Mutating a minibinder against the pyruvate dehydrogenase complex repressor

The target is the pyruvate dehydrogenase complex repressor from Burkholderiales.

Target sequence: MGQRSEPDSALGHVVRQIESRLLDPDLKPGARLPSERAMAEAFGTSRSTVREAVARLVARGALETRRGAGVFVSAAPQVMPDSLWLQRSGEGAPQRRETLEFRAIFECCVARFAAERASAEERKRLGTVLRDMTRAVEAGDVDAEARGDATFHLTLAAMAHNFMLTRFYTTVVDQLRDHITRNTYAAMLDLPHAKARSIARLAQHESIYRAICERAPEGAAQAMAQHLAFVGEQFNAG

Starting binder sequence: DSIEYYIERAYELIPELKEKIKEDGGFSDESYEIGDKIAEDFKKILQRAIKEGNRELFKIAIDIFERGAKL

Computed backbone of the complex, before any changes:
Amino acid sequence: MGQRSEPDSALGHVVRQIESRLLDPDLKPGARLPSERAMAEAFGTSRSTVREAVARLVARGALETRRGAGVFVSAAPQVMPDSLWLQRSGEGAPQRRETLEFRAIFECCVARFAAERASAEERKRLGTVLRDMTRAVEAGDVDAEARGDATFHLTLAAMAHNFMLTRFYTTVVDQLRDHITRNTYAAMLDLPHAKARSIARLAQHESIYRAICERAPEGAAQAMAQHLAFVGEQFNAG
Amino acid sequence: DSIEYYIERAYELIPELKEKIKEDGGFSDESYEIGDKIAEDFKKILQRAIKEGNRELFKIAIDIFERGAKL
Repeated sequence: MGQRSEPDSALGHVVRQIESRLLDPDLKPGARLPSERAMAEAFGTSRSTVREAVARLVARGALETRRGAGVFVSAAPQVMPDSLWLQRSGEGAPQRRETLEFRAIFECCVARFAAERASAEERKRLGTVLRDMTRAVEAGDVDAEARGDATFHLTLAAMAHNFMLTRFYTTVVDQLRDHITRNTYAAMLDLPHAKARSIARLAQHESIYRAICERAPEGAAQAMAQHLAFVGEQFNAG
Repeated sequence: DSIEYYIERAYELIPELKEKIKEDGGFSDESYEIGDKIAEDFKKILQRAIKEGNRELFKIAIDIFERGAKL
């Protein structure tokens, strides 16, 4: 219910205005946005409000910053704002189904190897990520929860220590980060169930972590499979 | 740049990578180069499969992934 349930705020208004412009087919991936000052003038708001809105959309993967060059529309179409993604979620979009199937195969393999090969230091680092996710859920911090979810899966991928998995991972890392982040935001829009789903996802991540710490490859793979099945159910519920 | 090119290259390079690893007793600069090409081919095939909902291409991408993960 956090920040997204307050649509009449100046921040929420600016986020929606930028999101609607991202639907414009003439605004191509990689295009540069107007300066923060220009947008503040156009939207009738402060520069600090625009900066916060941009930061939120960068965190969601819809926009990118380039140091000293400004703010740009993300080059990947799959990094569209969560509201646009959700409009397509009930359509059985082939991209979502195939992406979740790939994630299930890939990430279960990663979990299995991580349970076998992660160092003690890497397991401790994953525990820190999990603690940060716990704090995000307790605080109702949607952005931190989404980033933490993505960080957990990406951290785990680095723990697999497999020559080809590392290479396969690097070819899809941006798509995976975006997909995970969007799925978490989508779950938060189901307001009656948002908190319960956040708690369930956290418990699932803890189960994966526990199996990795116990060095149980099949247990880790099974915990990951259960987590991804839970994620997939959000898009099949009618 | 046809999808058939990427499929053929991946299936040719996987056994070459396996043999190179065996010859070198580990991973060399050449092994990394071959691995990077396989990963590029995998990406092209997977992205096409996802975009088109093409089940046959998806199965091919997964097969390449599984064969590569065994190396």

Nothing here has been tested at the bench; all structures and effects on binding are computed predictions.

The starting binder is the first template, the best design so far. What happens when its Ile50 is mutated to Tyr and its Gly68 to Trp? Predicted affinity is much lower. Ile50, in helix 2, rests against target Gln95 and Glu98, while Gly68, in helix 3, grazes target Met164 and Phe168. The variant cannot be placed reliably on the target. Either new ring might crowd the interface, but the trial does not separate them.

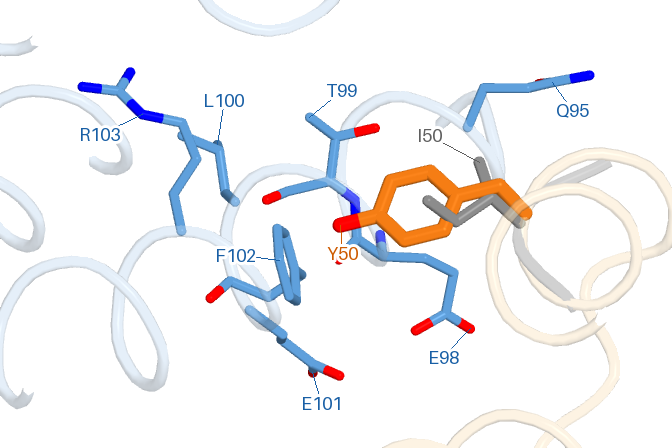
Ile50 to Tyr, overlaid on the template's pose, with the old side chain gray, the new one orange and target residues including Gln95, Glu98 and Phe102 blue. These views use one predicted model apiece and draw its polar contacts as dashes; the text goes by what most predictions agree on, which may be fewer bonds.

How does Ile64 to Met, in the binder's helix 3, fare? It underperforms in silico. Both side chains only brush target Phe168, so the contacts do not explain the difference. Ile64 stays.

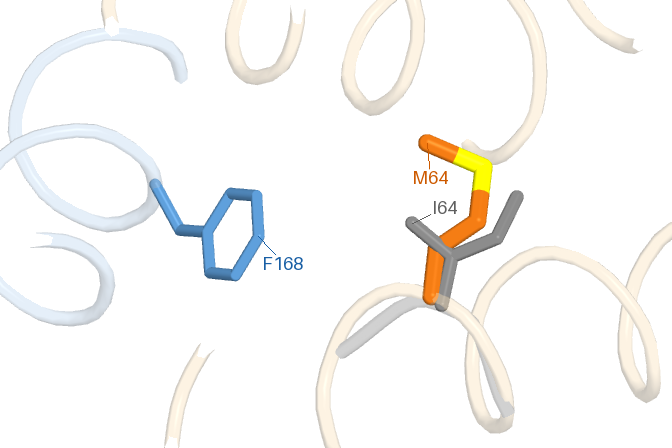
Ile64 to Met beside target Phe168.

What follows from mutating binder Ala39 to Ser and Arg55 to Leu? The result is a large predicted loss, with no dependable pose. In the template, Ala39 in helix 2 lies against target Arg167 and Phe168, and Arg55 in helix 3 forms salt bridges with target Glu98 and Glu101. Leucine cannot pair with those charges, and serine brings a hydroxyl toward a nonpolar ring. Either could contribute.

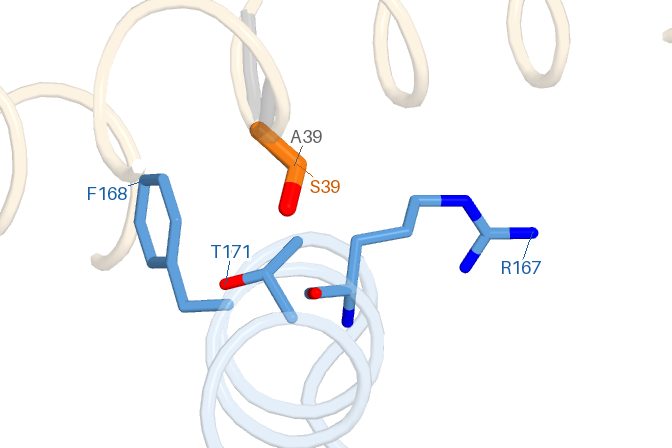
Ala39 to Ser, overlaid on the template's pose, with target Arg167, Phe168 and Thr171.

What does Ile50 to Ser do on its own? Predicted affinity is lower. Serine gives up the packing against target Gln95 and Glu98 and only skims target Arg88 and Gln95. Binder Ala39, Leu46 and Phe58 also lose their contacts with target Phe168, Phe102 and Glu101, respectively. A larger nonpolar side chain here seems to help seat the rest of the interface.

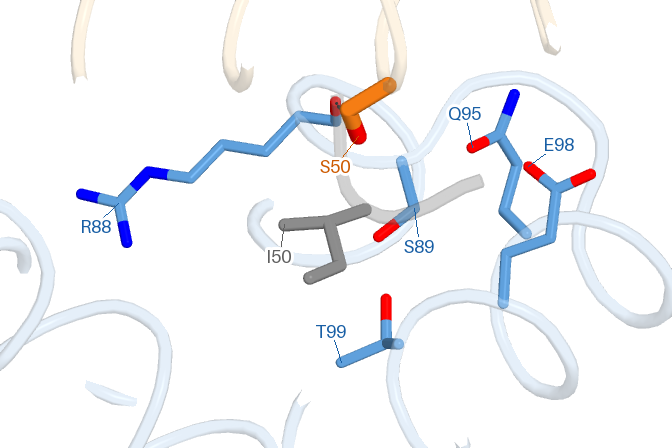
Ile50 to Ser near target Arg88, Gln95 and Glu98.

How does a binder carrying Phe27 to Ile and Ile50 to Leu compare? It outperforms the template in silico and replaces it. Binder loop position 27 keeps its contact with target Phe163. Leu50 still meets target Glu98 but trades Gln95 for Trp85, and binder Ile62 gains contact with target Phe102. The added nonpolar packing plausibly helps, though neither mutation can be credited alone.

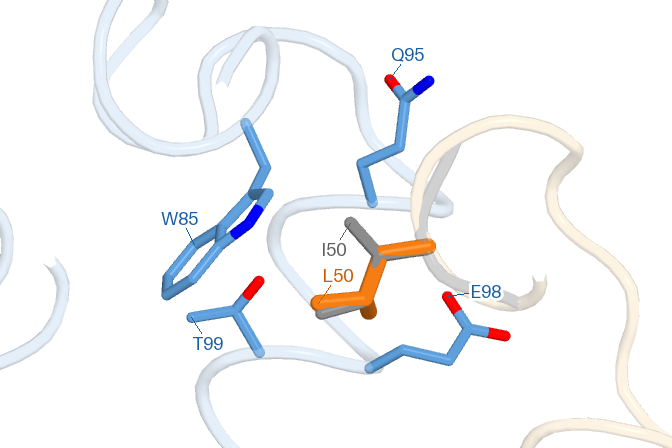
Ile50 to Leu near target Trp85, Gln95 and Glu98, with the old binder overlaid on the new pose.

On this template, what is the effect of Ile38 to Phe in helix 2? Predicted affinity is far lower, so Ile38 stays. Both residues lie against target Met164 and Phe168, and binder Leu71 even gains contact with that methionine. The contacts offer no clear cause, although the rigid ring may fit the space less well.

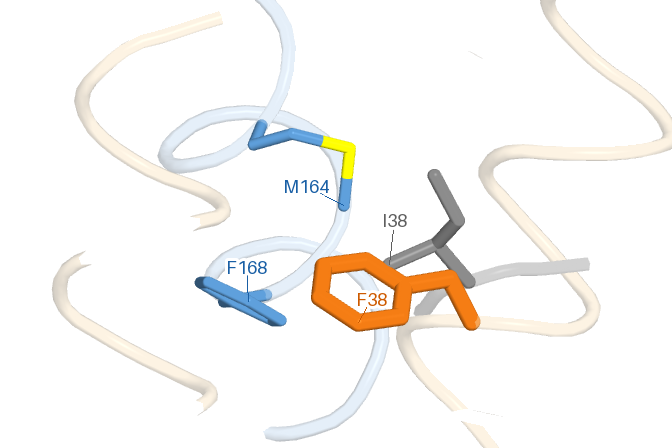
Ile38 to Phe against target Met164 and Phe168.

What if binder Ala39 goes to Leu and Ile62 to Lys? The pair brings a predicted loss. Leu39 adds target Met164 to its partners, while Lys62, in helix 3, keeps target Ile105 but loses Phe102. The binder shifts, gaining contacts that include a hydrogen bond from its Lys43 to target Thr171, while its Leu17, Ile38 and Phe42 part from target Met164, Phe168 and Phe102, respectively. Extra bulk, a charge on a nonpolar patch, or both may be responsible.

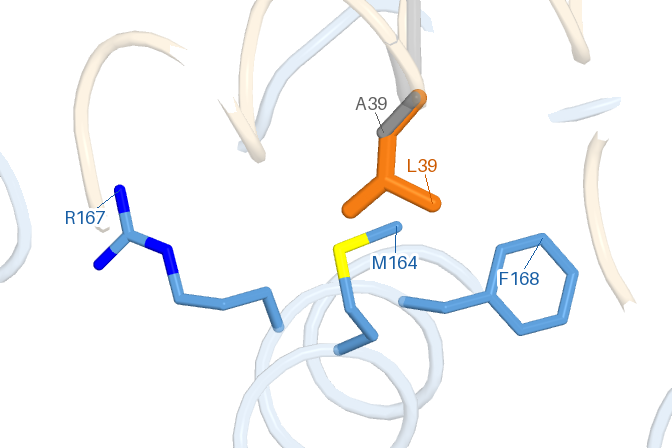
Ala39 to Leu near target Met164, Arg167 and Phe168, with the old binder overlaid on the new pose.

How do Ala39 to Asp and Phe42 to Leu, both in the binder's helix 2, perform? They underperform by a wide margin in silico, leaving the pose uncertain. Phe42 normally spans target Phe102 and Phe168, which leucine may be too small to do. Aspartate could in principle pair with target Arg167, but would also put a charge beside the Phe168 ring.

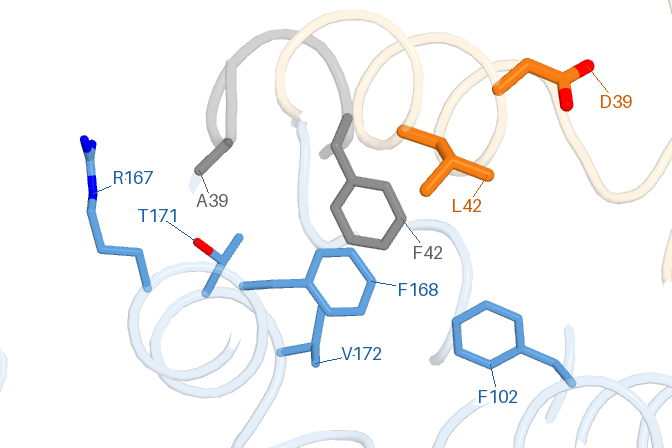
Ala39 to Asp and Phe42 to Leu with target Phe102, Arg167 and Phe168.

What comes of mutating binder Lys51 to Arg and Arg55 to His? Predicted affinity is lower. Position 51, in helix 2, exchanges a glancing contact with target Gln95 for one with Leu84. His55 packs against and hydrogen-bonds to target Glu98, which Arg55 only grazes in this template, so the contacts do not account for the loss. Less positive charge near the target's glutamates is one possibility.

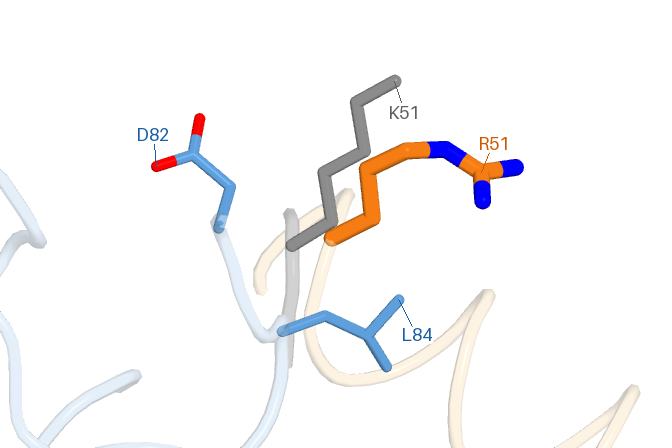
Lys51 to Arg near target Asp82 and Leu84.

Where does Leu50 to Met leave the binder? Predicted affinity is about the same, and the template keeps leucine. Methionine preserves the contact with target Glu98 and leans on Leu84 instead of Trp85, suggesting that either medium-sized nonpolar side chain can serve.

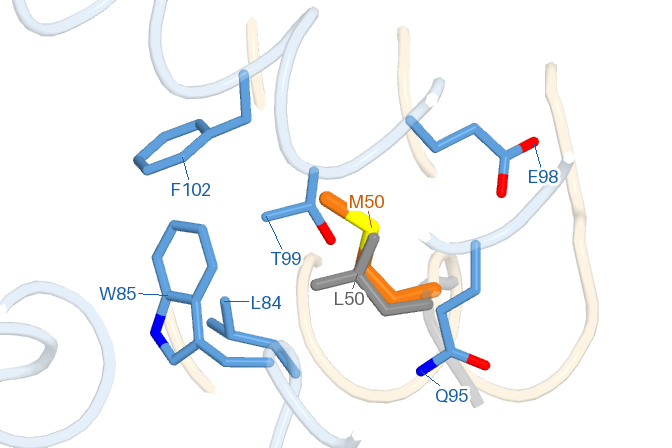
Leu50 to Met among target Leu84, Trp85 and Glu98.

What about Asp29 to Asn with Lys51 to Tyr, both in the binder's helix 2? The variant is roughly level in silico and is not kept. Position 29 loses a salt bridge with target Arg16 but also escapes the like charge of target Asp8. Tyr51 replaces a faint contact with packing on target Met80 and backbone-mediated hydrogen bonds with target Ser74 and Gln95. These changes may cancel, or each may matter little.

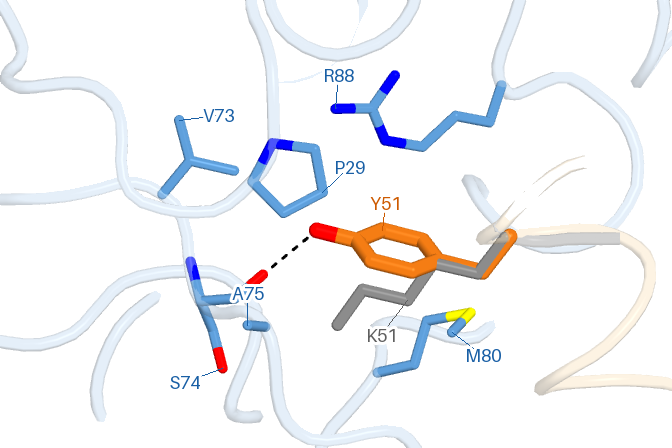
Lys51 to Tyr near target Ser74 and Met80, with the old binder overlaid on the new pose.

How does the binder respond to Tyr32 to Asp and Phe65 to Trp? It takes a large predicted loss. Tyr32, in helix 2, hydrogen-bonds to target Arg16 and lies against Arg16, Phe163 and Arg167, whereas aspartate offers only a salt bridge to Arg167. Phe65, in helix 3, nestles among target Ile105, Phe106, Cys109, Leu165 and Phe168. Tryptophan loses Ile105 and may suit this pocket poorly, but its effect is not isolated.

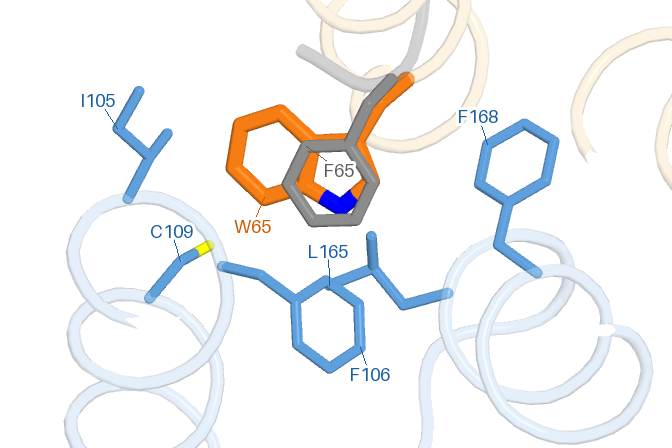
Phe65 to Trp among target Ile105, Phe106, Cys109, Leu165 and Phe168.

What happens with binder Ser31 to Ile and Tyr32 to Glu? Predicted affinity hardly changes, and the template stands. Glu32 swaps the tyrosine's contacts for a salt bridge to target Arg167, while Ile31 settles against target Phe163, which serine scarcely reaches. Isoleucine may compensate for the missing ring, or the preceding trial's loss may stem mostly from Trp65.

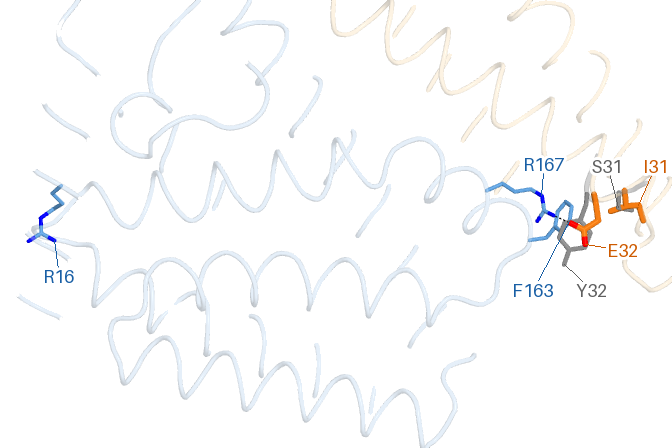
Ser31 to Ile and Tyr32 to Glu with target Arg16, Phe163 and Arg167.

What is the effect of Phe58 to Gly in the binder's helix 3? Predicted affinity is much lower. The ring covers target Glu98, Glu101 and Phe102, and glycine makes no lasting contact. The missing packing is a likely cause, and glycine's flexibility may also weaken the helix.

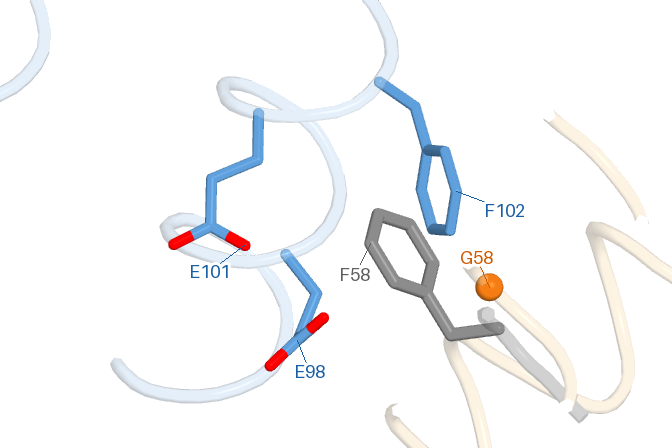
Phe58 to Gly opposite target Glu98, Glu101 and Phe102.

How does pairing binder Ala39 to Phe with Phe42 to Met turn out? It heavily underperforms in silico, and no trustworthy pose emerges. A ring may not fit where alanine meets target Arg167 and Phe168, and methionine may poorly replace the aromatic bridge between target Phe102 and Phe168. The two effects cannot be told apart.

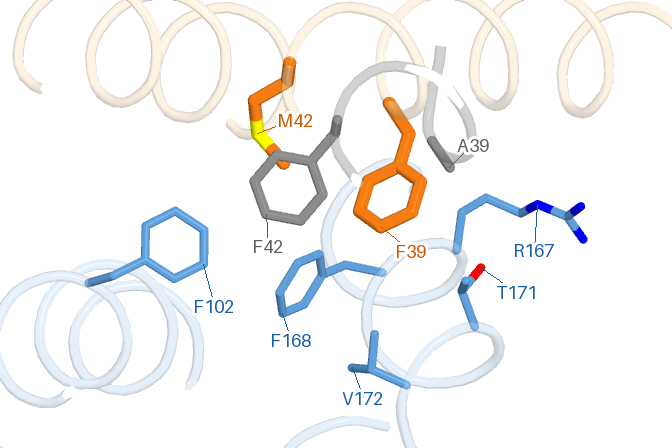
Ala39 to Phe and Phe42 to Met with target Phe102, Arg167 and Phe168.

What do Tyr32 to Ile and Gly68 to Leu do to the binder? They cause a large predicted loss. Ile32 loses target Arg16 and only brushes Phe163 and Arg167. Leu68 presses on target Met164 and Phe168, which glycine merely grazes, but the pose shifts and binder Ile38 and Ala39 lose target Phe168. The new packing may come at the expense of the old.

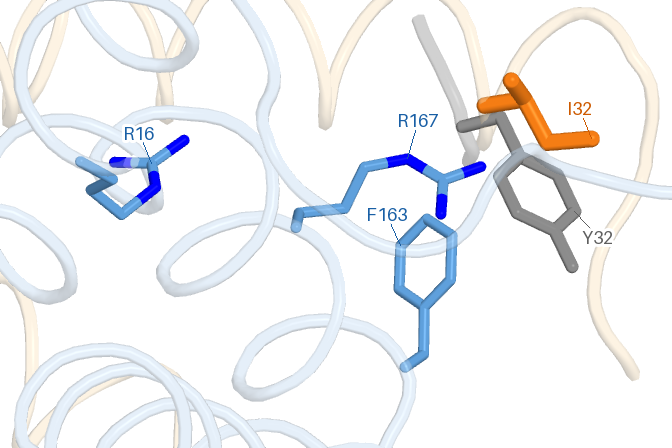
Tyr32 to Ile near target Arg16, Phe163 and Arg167.

How does Ala69 to Val, in the binder's helix 3, compare? Predicted affinity is higher, and this variant becomes the template. Valine keeps the backbone hydrogen bond to target Asn162 and adds packing against target Cys109, Leu165 and Phe168. Its branched side chain probably fills spare nonpolar space beside binder Phe65.

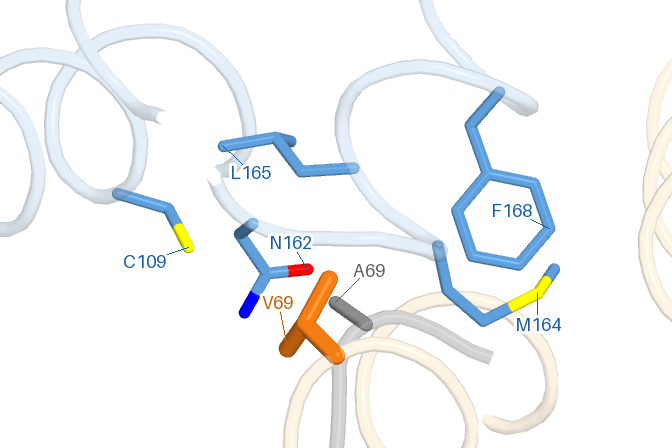
Ala69 to Val with target Cys109, Asn162, Leu165 and Phe168.

The best design carries Phe27 to Ile, Ile50 to Leu and Ala69 to Val. Its predicted affinity is much higher than the starting binder's, and its interface is modelled with confidence.

Final binder sequence: DSIEYYIERAYELIPELKEKIKEDGGISDESYEIGDKIAEDFKKILQRALKEGNRELFKIAIDIFERGVKL

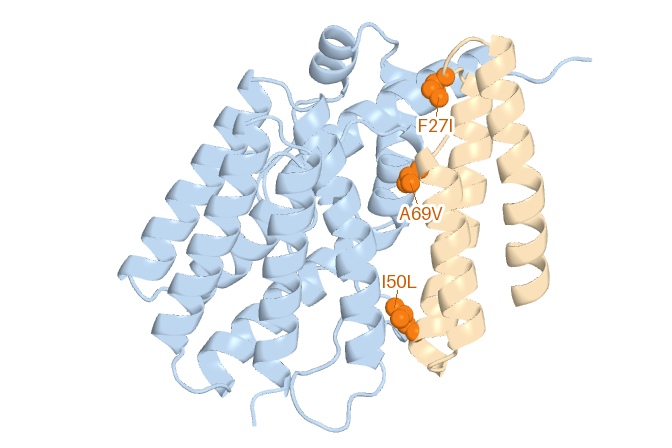
The final complex, with the target pale blue, the binder pale orange and the side chains that differ from the start as orange spheres.

The predictions favor a binder that covers the target's nonpolar surface around Phe102, Ile105, Met164, Leu165 and Phe168. Binder Phe42, Phe58 and Phe65 form the aromatic core, with the clearest evidence for Phe58, and Ile38 and Ile62 pack alongside. The preferred side chains are leucine or methionine at binder position 50 and valine at 69. At the rim, binder Leu17, Ile27 and Tyr32 cover target Phe163, binder Asp36 pairs with target Arg167, and binder Arg55 pairs with target Glu98 and Glu101. Binder positions 29, 31, 32 and 51 tolerate some paired changes.

The predictions disfavor serine at binder position 50, glycine at 58, phenylalanine at 38 and methionine at 64. They also lean toward keeping Ala39 and Gly68 small, position 62 uncharged and position 65 no larger than phenylalanine, although that evidence comes only from paired mutations.